Designing a Miniprotein Binder for Translation Initiation Factor IF-3

The target is bacterial translation initiation factor IF-3.

Target sequence: MRVIGPDGTQYGVIPTDEALNRARDAGLDLVEVAPNEKPPVCRIMDFGKYKYEKSKKAGGKTHQTKTKEIRLRPKTGDHDVETKVRQAIGFLKHKDKVQVSVIFRGREMAHVDEGRRVMESVLQELAEYSKIEQPPLQQGKKMIAMVAPK

Starting binder sequence: GGESRDDIEARMDDEFEAMLADEKERRVQALEEEYGDNLGDEEALYLYYSKLNDIENEFEDRKQRLTDAYLAAQ

Computed backbone of the complex, before any changes:
């Protein structure tokens, strides 16, 4: 396996047991970072720290716009609607766009007016934090809107 | 008597949701274990809820695909 040290030093291609010994001597982990390479590439690192930092960077201070989808049904109860709105506000505060989807299944297609009411209620609650980028549109079994952060 | 197509869809949605429930619970549990000590941090909390939302949407998609496939085979 090809092994990279914790500071980026390349140890080259070495046997697995030697790689494990080097990780143990450093008090760190041997982590496979490029399993599809031939030979596979591994890095000696603190995996717990890497996992936390990777998670933090994926959702952290980056300003890349992301789109989140919240999904509701025409008969979604008020408590569940409130929960979805709270999540969407959190996404908008972190500068994500939010797609709001009302999903109709089975006999729910007879309840388009209920679904529209749910959609309008959600958009009204999001209005302080968002601008409508795409207004609600019924497309078959889905009613979809897109909102962007103010 | 036979079930209507809409009644079959509702029943199969429930059955496939139940079939997926243990896997979904394990995925949510793993996420809680990953972030549980960090939910006081605002950025960790945002990331936790973002990933939880992704899990919810993934499992709704899997359920819908199973139900649609069943209905197409009827």
């Amino acid at each position: 396996m090809r092994v990279i040290g914790p500071d980026g030093t390349q140890y080259g291609v070495i046997p697995t047991d030697e790689a494990l010994n080097r990780a143990r001597d450093a008090g760190l982990d041997l982590v496979e970072v490029a399993p599809n390479e031939k030979p596979p590439v591994c890095r000696i690192m603190d995996f717990g720290k890497y996992k936390y930092e990777k998670s933090k960077k994926a959702g952290g201070k980056t300003h890349q716009t992301k789109t989140k989808e919240i999904r509701l049904r025409p008969k979604t109860g008020d408590h569940d609607v409130e929960t979805k709105v709270r999540q969407a506000i959190g996404f908008l505060k972190h500068k994500d766009k939010v797609q709001v989807s009302v999903i109709f299944r089975g006999r729910e297609m007879a309840h388009v007016d209920e679904g529209r009411r749910v959609m309008e209620s959600v958009l009204q609650e999001l209005a302080e934090y968002s601008k409508i980028e795409q207004p609600p549109l019924q497309q078959g079994k889905k009613m979809i809107a897109m909102v962007a952060p103010k | 008597g036979g079930e209507s197509r809409d009644d079959i869809e509702a029943r199969m949605d429930d059955e496939f949701e139940a079939m997926l429930a243990d896997e979904k619970e394990r995925r949510v549990q793993a996420l809680e274990e990953e972030y549980g000590d960090n939910l006081g941090d605002e950025e960790a909390l945002y990331l936790y809820y973002s990933k939880l939302n992704d899990i919810e949407n993934e499992f709704e998609d899997r359920k819908q695909r199973l139900t649609d496939a069943y209905l197409a085979a009827q």

All structures and binding changes described here are computed predictions, not measurements.

The first trial mutates binder serine 4 to threonine and tyrosine 46 to glutamate. Ser4, in a loop, has no steady contact; Tyr46, in the second helix, packs against target Phe91 and His94 and hydrogen-bonds to Asp96. Predicted affinity decreases relative to the baseline, the best design so far. Thr4 grazes target Arg107, while Glu46 holds nothing steadily, probably because a charged side chain poorly replaces a ring against an aromatic surface. The starting design remains the baseline until a variant beats it.

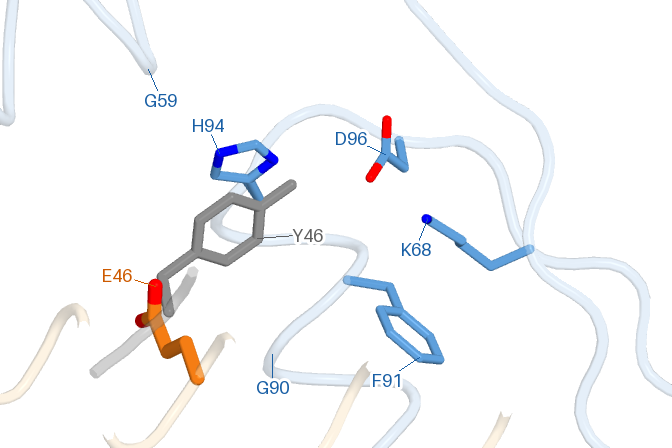
Tyrosine 46 to glutamate near target Phe91, His94 and Asp96, with the old side chain gray, the new one orange and target residues blue. Here and below, any dashes link polar atoms that lie close in one sampled model; the text follows the consensus of the predictions, so the two can differ.

The second trial changes aspartate 13 to histidine, leucine 47 to isoleucine and asparagine 53 to aspartate. Asp13, in the first helix, forms a salt bridge with target Arg105; Leu47 brushes target Lys56; Asn53 hydrogen-bonds to the backbone of target Glu69 and contacts Phe91. The variant's predicted binding falls far below the baseline's. The binder shifts, His13 and Ile47 make no steady contact, and Asp53 keeps only the packing. Aspartate lacks asparagine's amide hydrogen-bond donor, which may explain part of the loss.

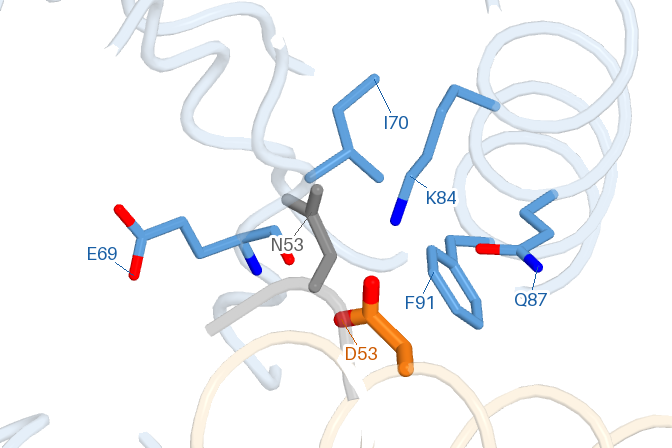
Asparagine 53 to aspartate near target Glu69, Gln87 and Phe91.

The third trial pairs aspartate 6 to glycine with tyrosine 46 to glutamate. Asp6, in the first helix, rests on target Gly106, and Tyr46 on target Phe91 and His94. The pair produces weaker predicted binding. Both replacements only skim the target. The shared mutation makes the missing ring a likely cause in this trial and the first.

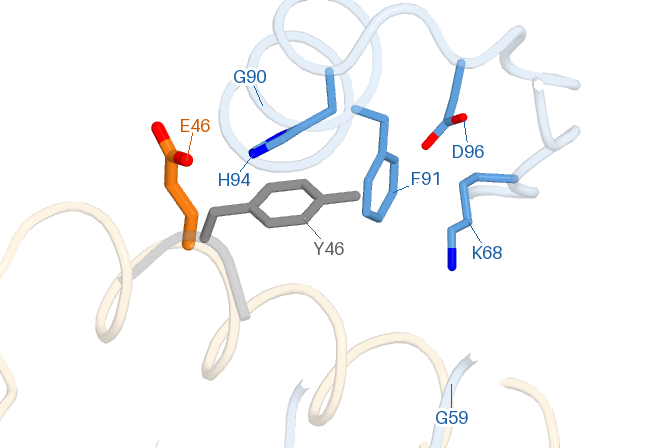
Tyrosine 46 to glutamate near target Phe91, His94 and Asp96.

The fourth trial mutates aspartate 6 to glutamine, glutamate 9 to asparagine and asparagine 57 to glutamine. Asp6 touches target Gly106. Glu9 packs on target Arg105 and Gly106, hydrogen-bonds to the Gly106 backbone and pairs with Lys141. Asn57, in the second helix, hydrogen-bonds to target Glu69 and Arg71 along a strand. Predicted affinity drops sharply, and no reliable binding arrangement emerges. Disturbing both helices' contacts at once may be too much.

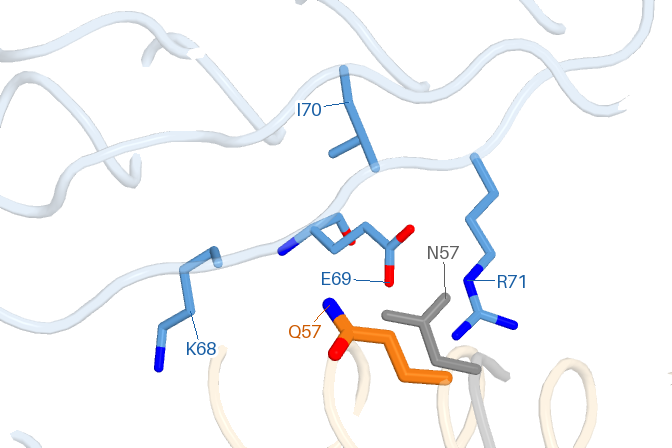
Asparagine 57 to glutamine, laid onto the baseline pose beside target Lys68 through Arg71.

The fifth trial changes aspartate 6 to serine, glutamate 9 to leucine and glutamate 34 to glutamine. Asp6 and Glu9 meet the target loop at Gly106, and Glu34 hydrogen-bonds to target Ser55. In predicted binding, the variant underperforms the baseline. None of the replacements holds the target, and the shifted binder loses its Asp7 and Asp13 salt bridges, suggesting that the first helix's contacts depend on one another.

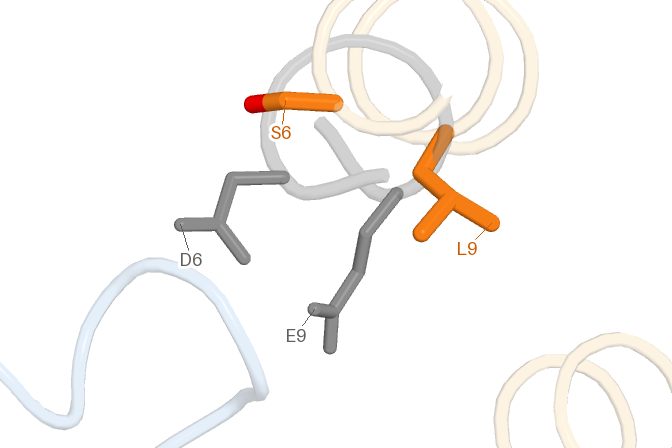
Glutamate 9 to leucine and aspartate 6 to serine, with the old binder laid onto the new pose and no target residue close enough to draw.

The sixth trial makes glutamate 9 to lysine, glutamate 56 to aspartate and glutamate 60 to arginine. Glu9 pairs with target Lys141, Glu56 pairs with target Lys84, and Glu60 grazes target Arg71. The result is much weaker predicted binding. The pose shifts, and Asp56 keeps its salt bridge, but Lys9 lies near target Lys141 and Arg60 against target Arg71. Repulsion between positive charges is a plausible cause.

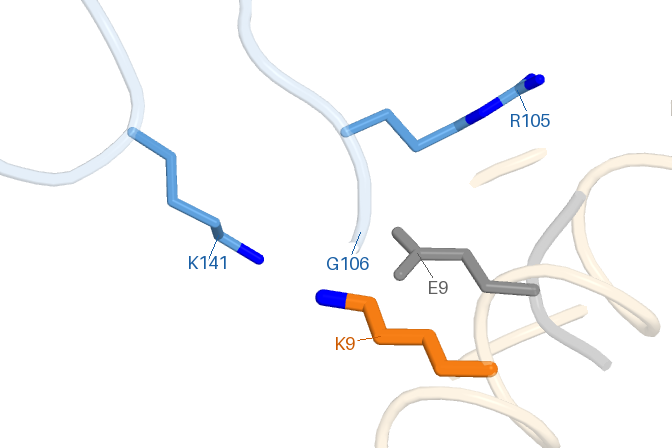
Glutamate 9 to lysine near target Arg105, Gly106 and Lys141.

The seventh trial combines aspartate 7 to glutamine with tyrosine 46 to histidine. Asp7 forms a salt bridge with target Arg107, and Tyr46 reaches target Asp96. Predicted affinity is lower than the baseline's. In a shifted pose, Gln7 loses contact, though binder Asp6 takes over its bridge. His46 still packs on target Phe91 and His94 but hydrogen-bonds to His94 instead of Asp96, perhaps for lack of reach.

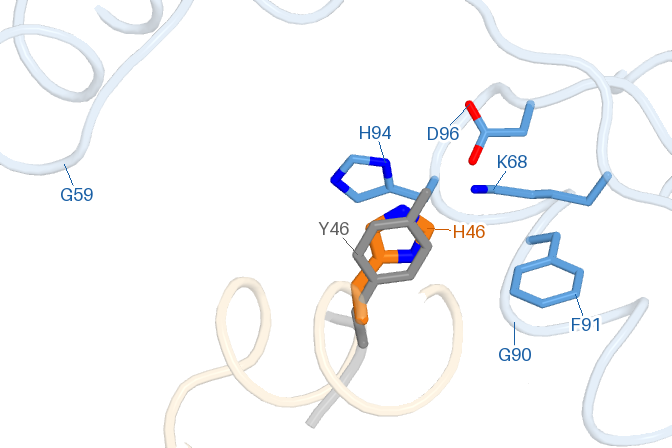
Tyrosine 46 to histidine near target Phe91, His94 and Asp96.

The eighth trial mutates glutamate 43 to leucine and asparagine 53 to leucine. Glu43 lightly touches target Lys56, while Asn53 bonds to the target's Glu69 backbone. Predicted binding trails the baseline badly, with no dependable pose. Leucine's side chain cannot hydrogen-bond, so this result, like the second, suggests that the amide at 53 matters.

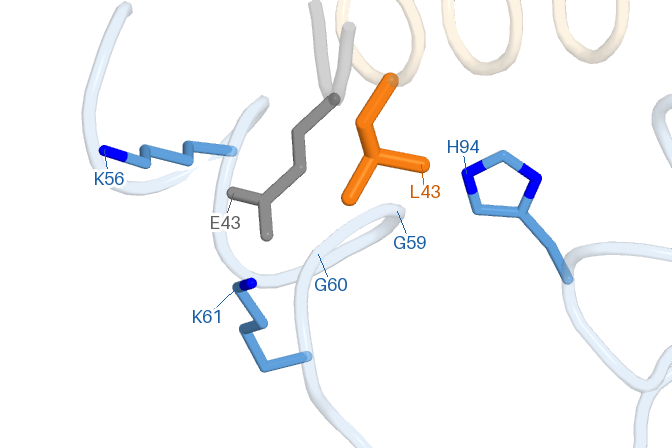
Glutamate 43 to leucine, laid onto the baseline pose near target Lys56, Lys61 and His94.

The ninth trial changes tyrosine 46 to leucine and lysine 51 to histidine. Tyr46 lies against target Phe91 and His94; Lys51 has no steady partner. These mutations weaken predicted binding. The binder moves, Leu46 settles on target Gly90, and His51 stays unengaged. Hydrophobicity alone apparently cannot replace tyrosine's ring and hydroxyl.

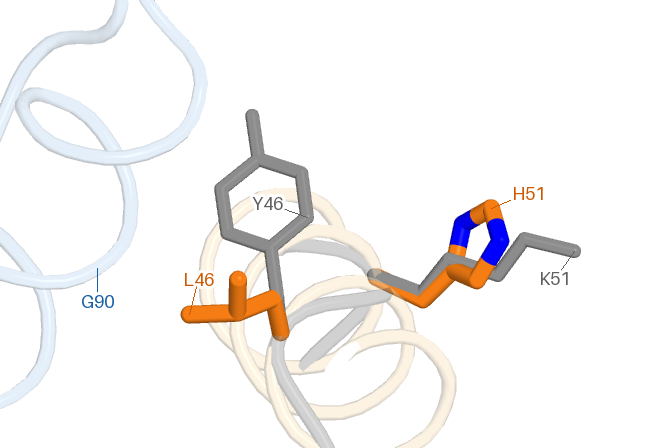
Tyrosine 46 to leucine and lysine 51 to histidine near target Gly90, with the old binder laid onto the new pose.

The tenth trial makes tyrosine 35 to leucine and tyrosine 46 to histidine. Tyr35 brushes target Ser55, and Tyr46 links target Phe91, His94 and Asp96. Predicted affinity decreases. Leu35 loses contact, and His46 again keeps the packing but misses target Asp96, supporting the idea that a smaller ring is an incomplete substitute.

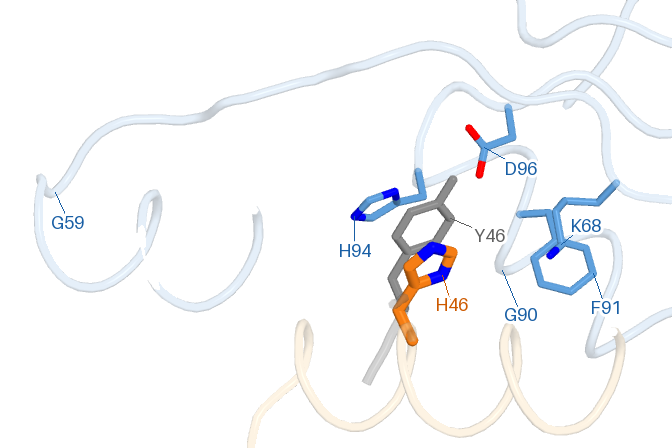
Tyrosine 46 to histidine beside target Phe91, His94 and Asp96.

The eleventh trial pairs serine 4 to asparagine with asparagine 57 to glutamine. Ser4 has no steady partner, whereas Asn57 bonds to the target strand at Glu69 and Arg71. The variant's predicted binding falls short of the baseline's. Asn4 stays free, and Gln57 only grazes the strand. Since glutamine keeps the amide, its extra length probably spoils the hydrogen-bond geometry.

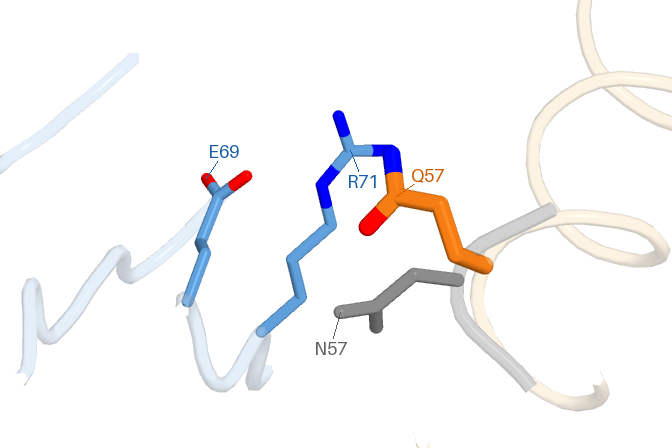
Asparagine 57 to glutamine near target Glu69 and Arg71.

The twelfth trial mutates serine 4 to glycine, aspartate 7 to glutamate and glutamate 9 to phenylalanine. Ser4 is free, Asp7 pairs with target Arg107, and Glu9 engages target Arg105, Gly106 and Lys141. The outcome is weaker predicted binding. The pose shifts, no replacement makes steady contact, and binder Asp13 loses its bridge. As with leucine, a nonpolar residue at 9 seems ill suited to this basic patch.

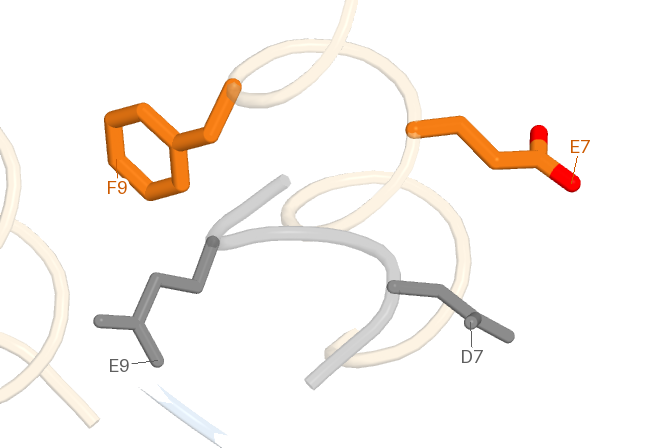
Glutamate 9 to phenylalanine and aspartate 7 to glutamate, with the old binder laid onto the new pose and no target residue within drawing range.

The thirteenth trial changes glutamate 34 to lysine, glutamate 42 to glutamine and glutamate 56 to methionine. Glu34 bonds to target Ser55, Glu42 is free, and Glu56 pairs with target Lys84. Predicted affinity roughly matches the baseline, which is retained. Lys34 grazes target Leu28, Gln42 stays free, and Met56 only brushes target Lys84. Either the lost interactions matter little or new ones compensate, such as a hydrogen bond from binder Tyr46 to target Lys68.

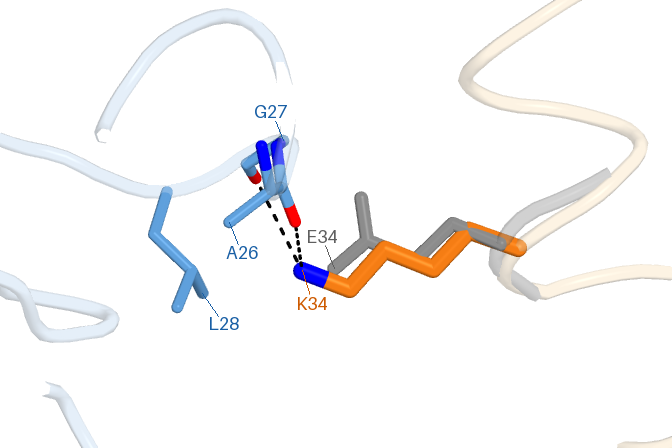
Glutamate 34 to lysine near target Ala26, Gly27 and Leu28, with the old binder laid onto the new pose.

The fourteenth trial makes aspartate 13 to glutamate and tyrosine 46 to serine. Asp13 pairs with target Arg105, and Tyr46 covers target Phe91 and His94. The variant underperforms the baseline in predicted binding. Glu13 keeps its bridge and adds one to target Arg73, but Ser46 reaches only target His94. The lost aromatic packing probably outweighs the added charge pair.

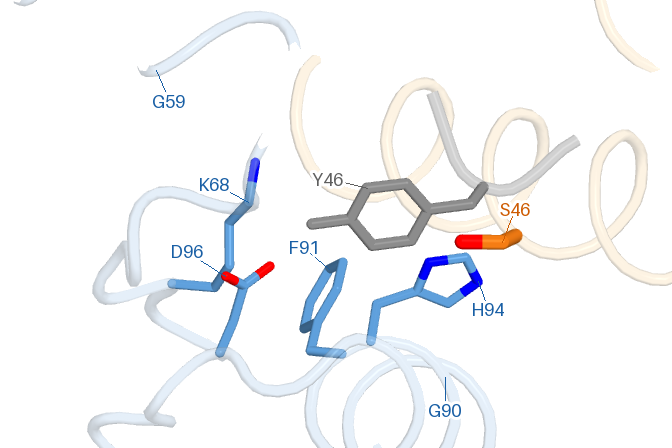
Tyrosine 46 to serine near target Phe91, His94 and Asp96.

The fifteenth trial mutates glutamate 42 to glutamine, tyrosine 46 to serine and glutamate 60 to valine. Glu42 is free, Tyr46 contacts target Phe91, His94 and Asp96, and Glu60 skims target Arg71. Together they yield far weaker predicted binding. With no trustworthy pose, contacts cannot explain the result, though removing an acid near arginine may compound the loss of the ring.

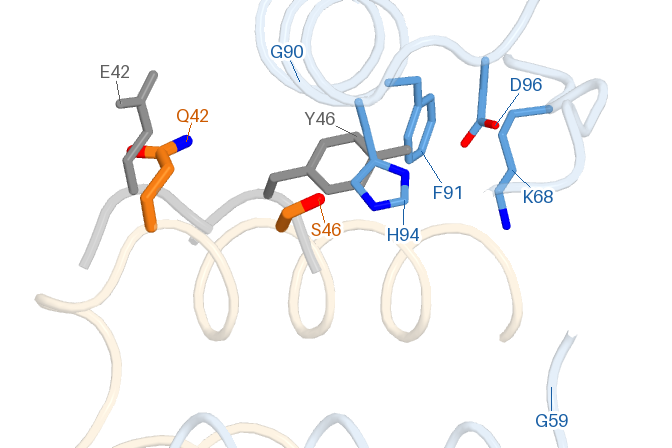
Tyrosine 46 to serine and glutamate 42 to glutamine near target Phe91, His94 and Asp96.

The sixteenth trial changes serine 50 to methionine and asparagine 57 to glutamate. Ser50 hydrogen-bonds to target Lys68, and Asn57 to target Glu69 and Arg71. Predicted affinity falls steeply. The binder shifts, Met50 merely packs on target Lys68, and Glu57 scarcely reaches target Arg71. Even beside an arginine, a negative charge apparently cannot replace a short, well-placed amide.

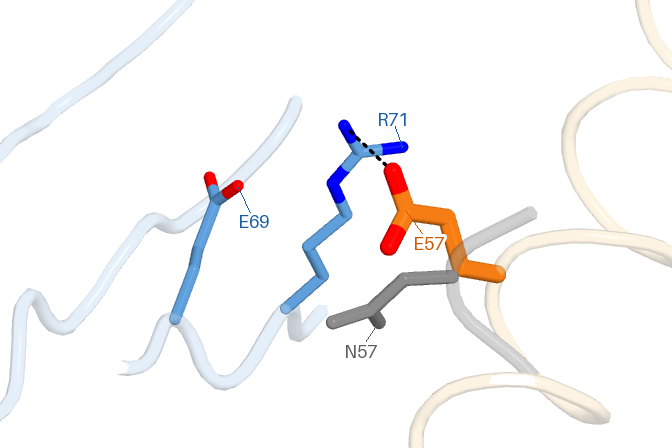
Asparagine 57 to glutamate near target Glu69 and Arg71.

The seventeenth trial combines aspartate 13 to tryptophan with tyrosine 46 to serine. Asp13 pairs with target Arg105, and Tyr46 packs on target Phe91 and His94. Predicted binding lags far behind the baseline, and no convincing pose forms. This variant differs from the fourteenth only at 13, where the acid fares better than tryptophan, presumably because it preserves the salt bridge.

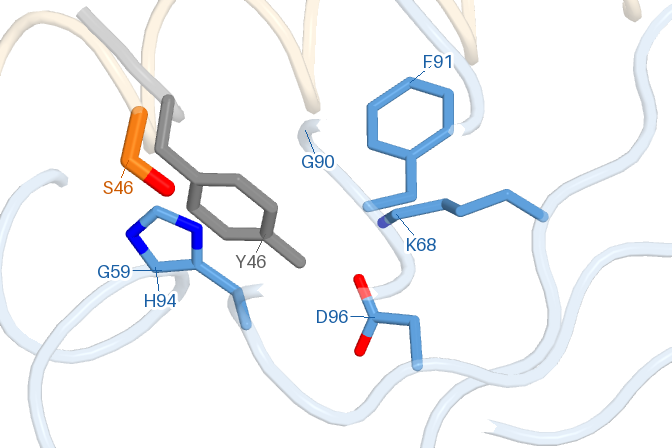
Tyrosine 46 to serine, laid onto the baseline pose near target Phe91, His94 and Asp96.

The eighteenth trial mutates alanine 10 to asparagine, tyrosine 49 to aspartate and glutamine 64 to glutamate. Ala10, in the first helix, has no steady contact; in the second, Tyr49 grazes target Phe91 and Gln64 packs on target Arg105. The combination produces much tighter predicted binding and becomes the baseline. Asn10 hydrogen-bonds to the target backbone at Arg105 and Arg107 and rests on Gly106. Asp49 forms a salt bridge with target Arg86 and packs on Gln87 and Phe91. Glu64 keeps its packing and adds a bridge to target Arg105. Each plausibly helps by supplying a polar partner at a lightly used position, but their shares cannot be separated.

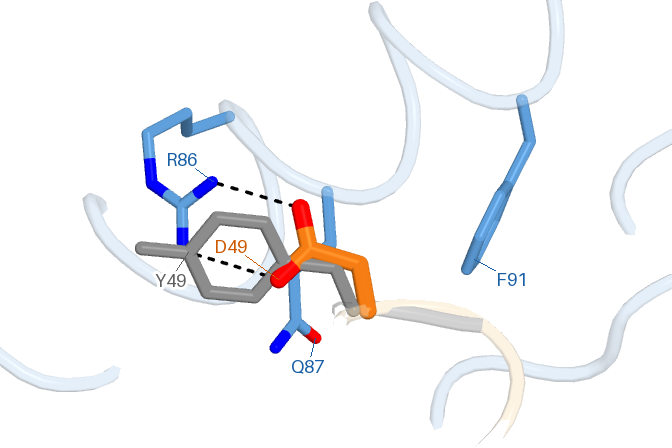
Tyrosine 49 to aspartate near target Arg86, Gln87 and Phe91, with the old binder laid onto the new pose.

The nineteenth trial, built on this baseline, changes aspartate 6 to alanine and lysine 63 to valine. Asp6 now packs on target Gly106 and Arg107, while Lys63 sits near target Arg73. Predicted affinity increases, and both mutations are kept. Ala6 preserves the packing, and Val63 makes no steady contact. Binder Glu60 switches its salt bridge from target Arg105 to Arg71, and binder Glu9 and Asp68 gain bridges to Arg105. Relief of lysine–arginine repulsion is a likely reason, although neither mutation is tested alone.

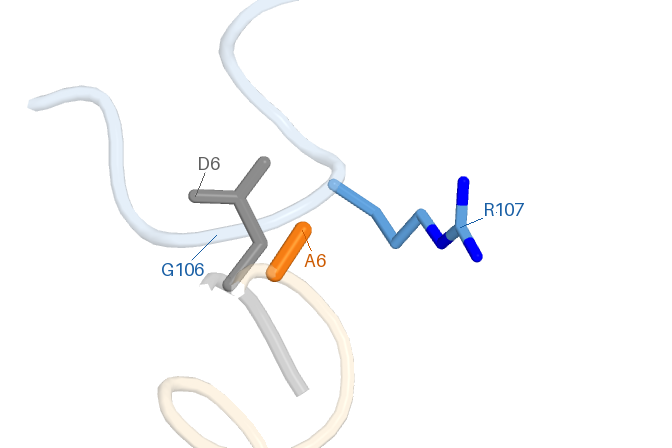
Aspartate 6 to alanine beside target Gly106 and Arg107.

This variant is the best overall, with a confidently modelled interface and far stronger predicted binding than the start. It carries Ala6, Asn10, Asp49, Val63 and Glu64.

Final binder sequence: GGESRADIENRMDDEFEAMLADEKERRVQALEEEYGDNLGDEEALYLYDSKLNDIENEFEDRVERLTDAYLAAQ

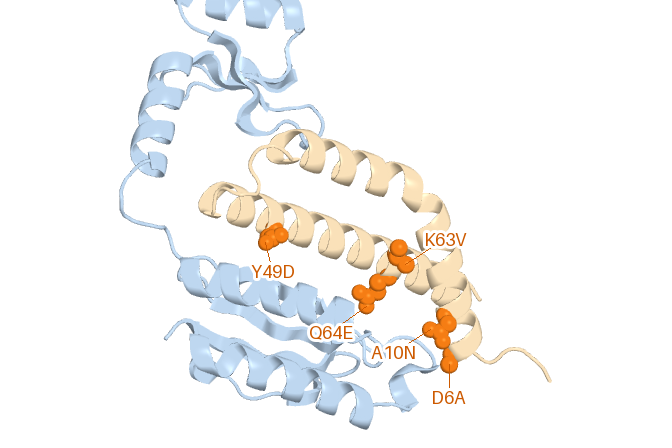
The final complex, with the target pale blue, the binder pale orange and side chains that differ from the start as orange spheres.

The predictions favor a binder that meets this target's positive charges with acids: positions 9, 13, 64 and 68 around target Arg105, with 9 also reaching Lys141, then 7 at Arg107, 49 at Arg86, and 60 and 61 at Arg71. The acid at 56 appears more dispensable. They favor asparagine at binder positions 10, 53 and 57, where a short amide can bond to the target backbone, and tyrosine at 46, whose ring covers target Phe91 and His94 while its hydroxyl can reach Lys68 and Asp96. Alanine suffices at 6. Although the mutations come in groups, the recurring patterns argue against replacing Tyr46, lengthening or charging the asparagines at 53 and 57, removing the acids at 9 and 13, or placing positive residues at 9, 60 or 63.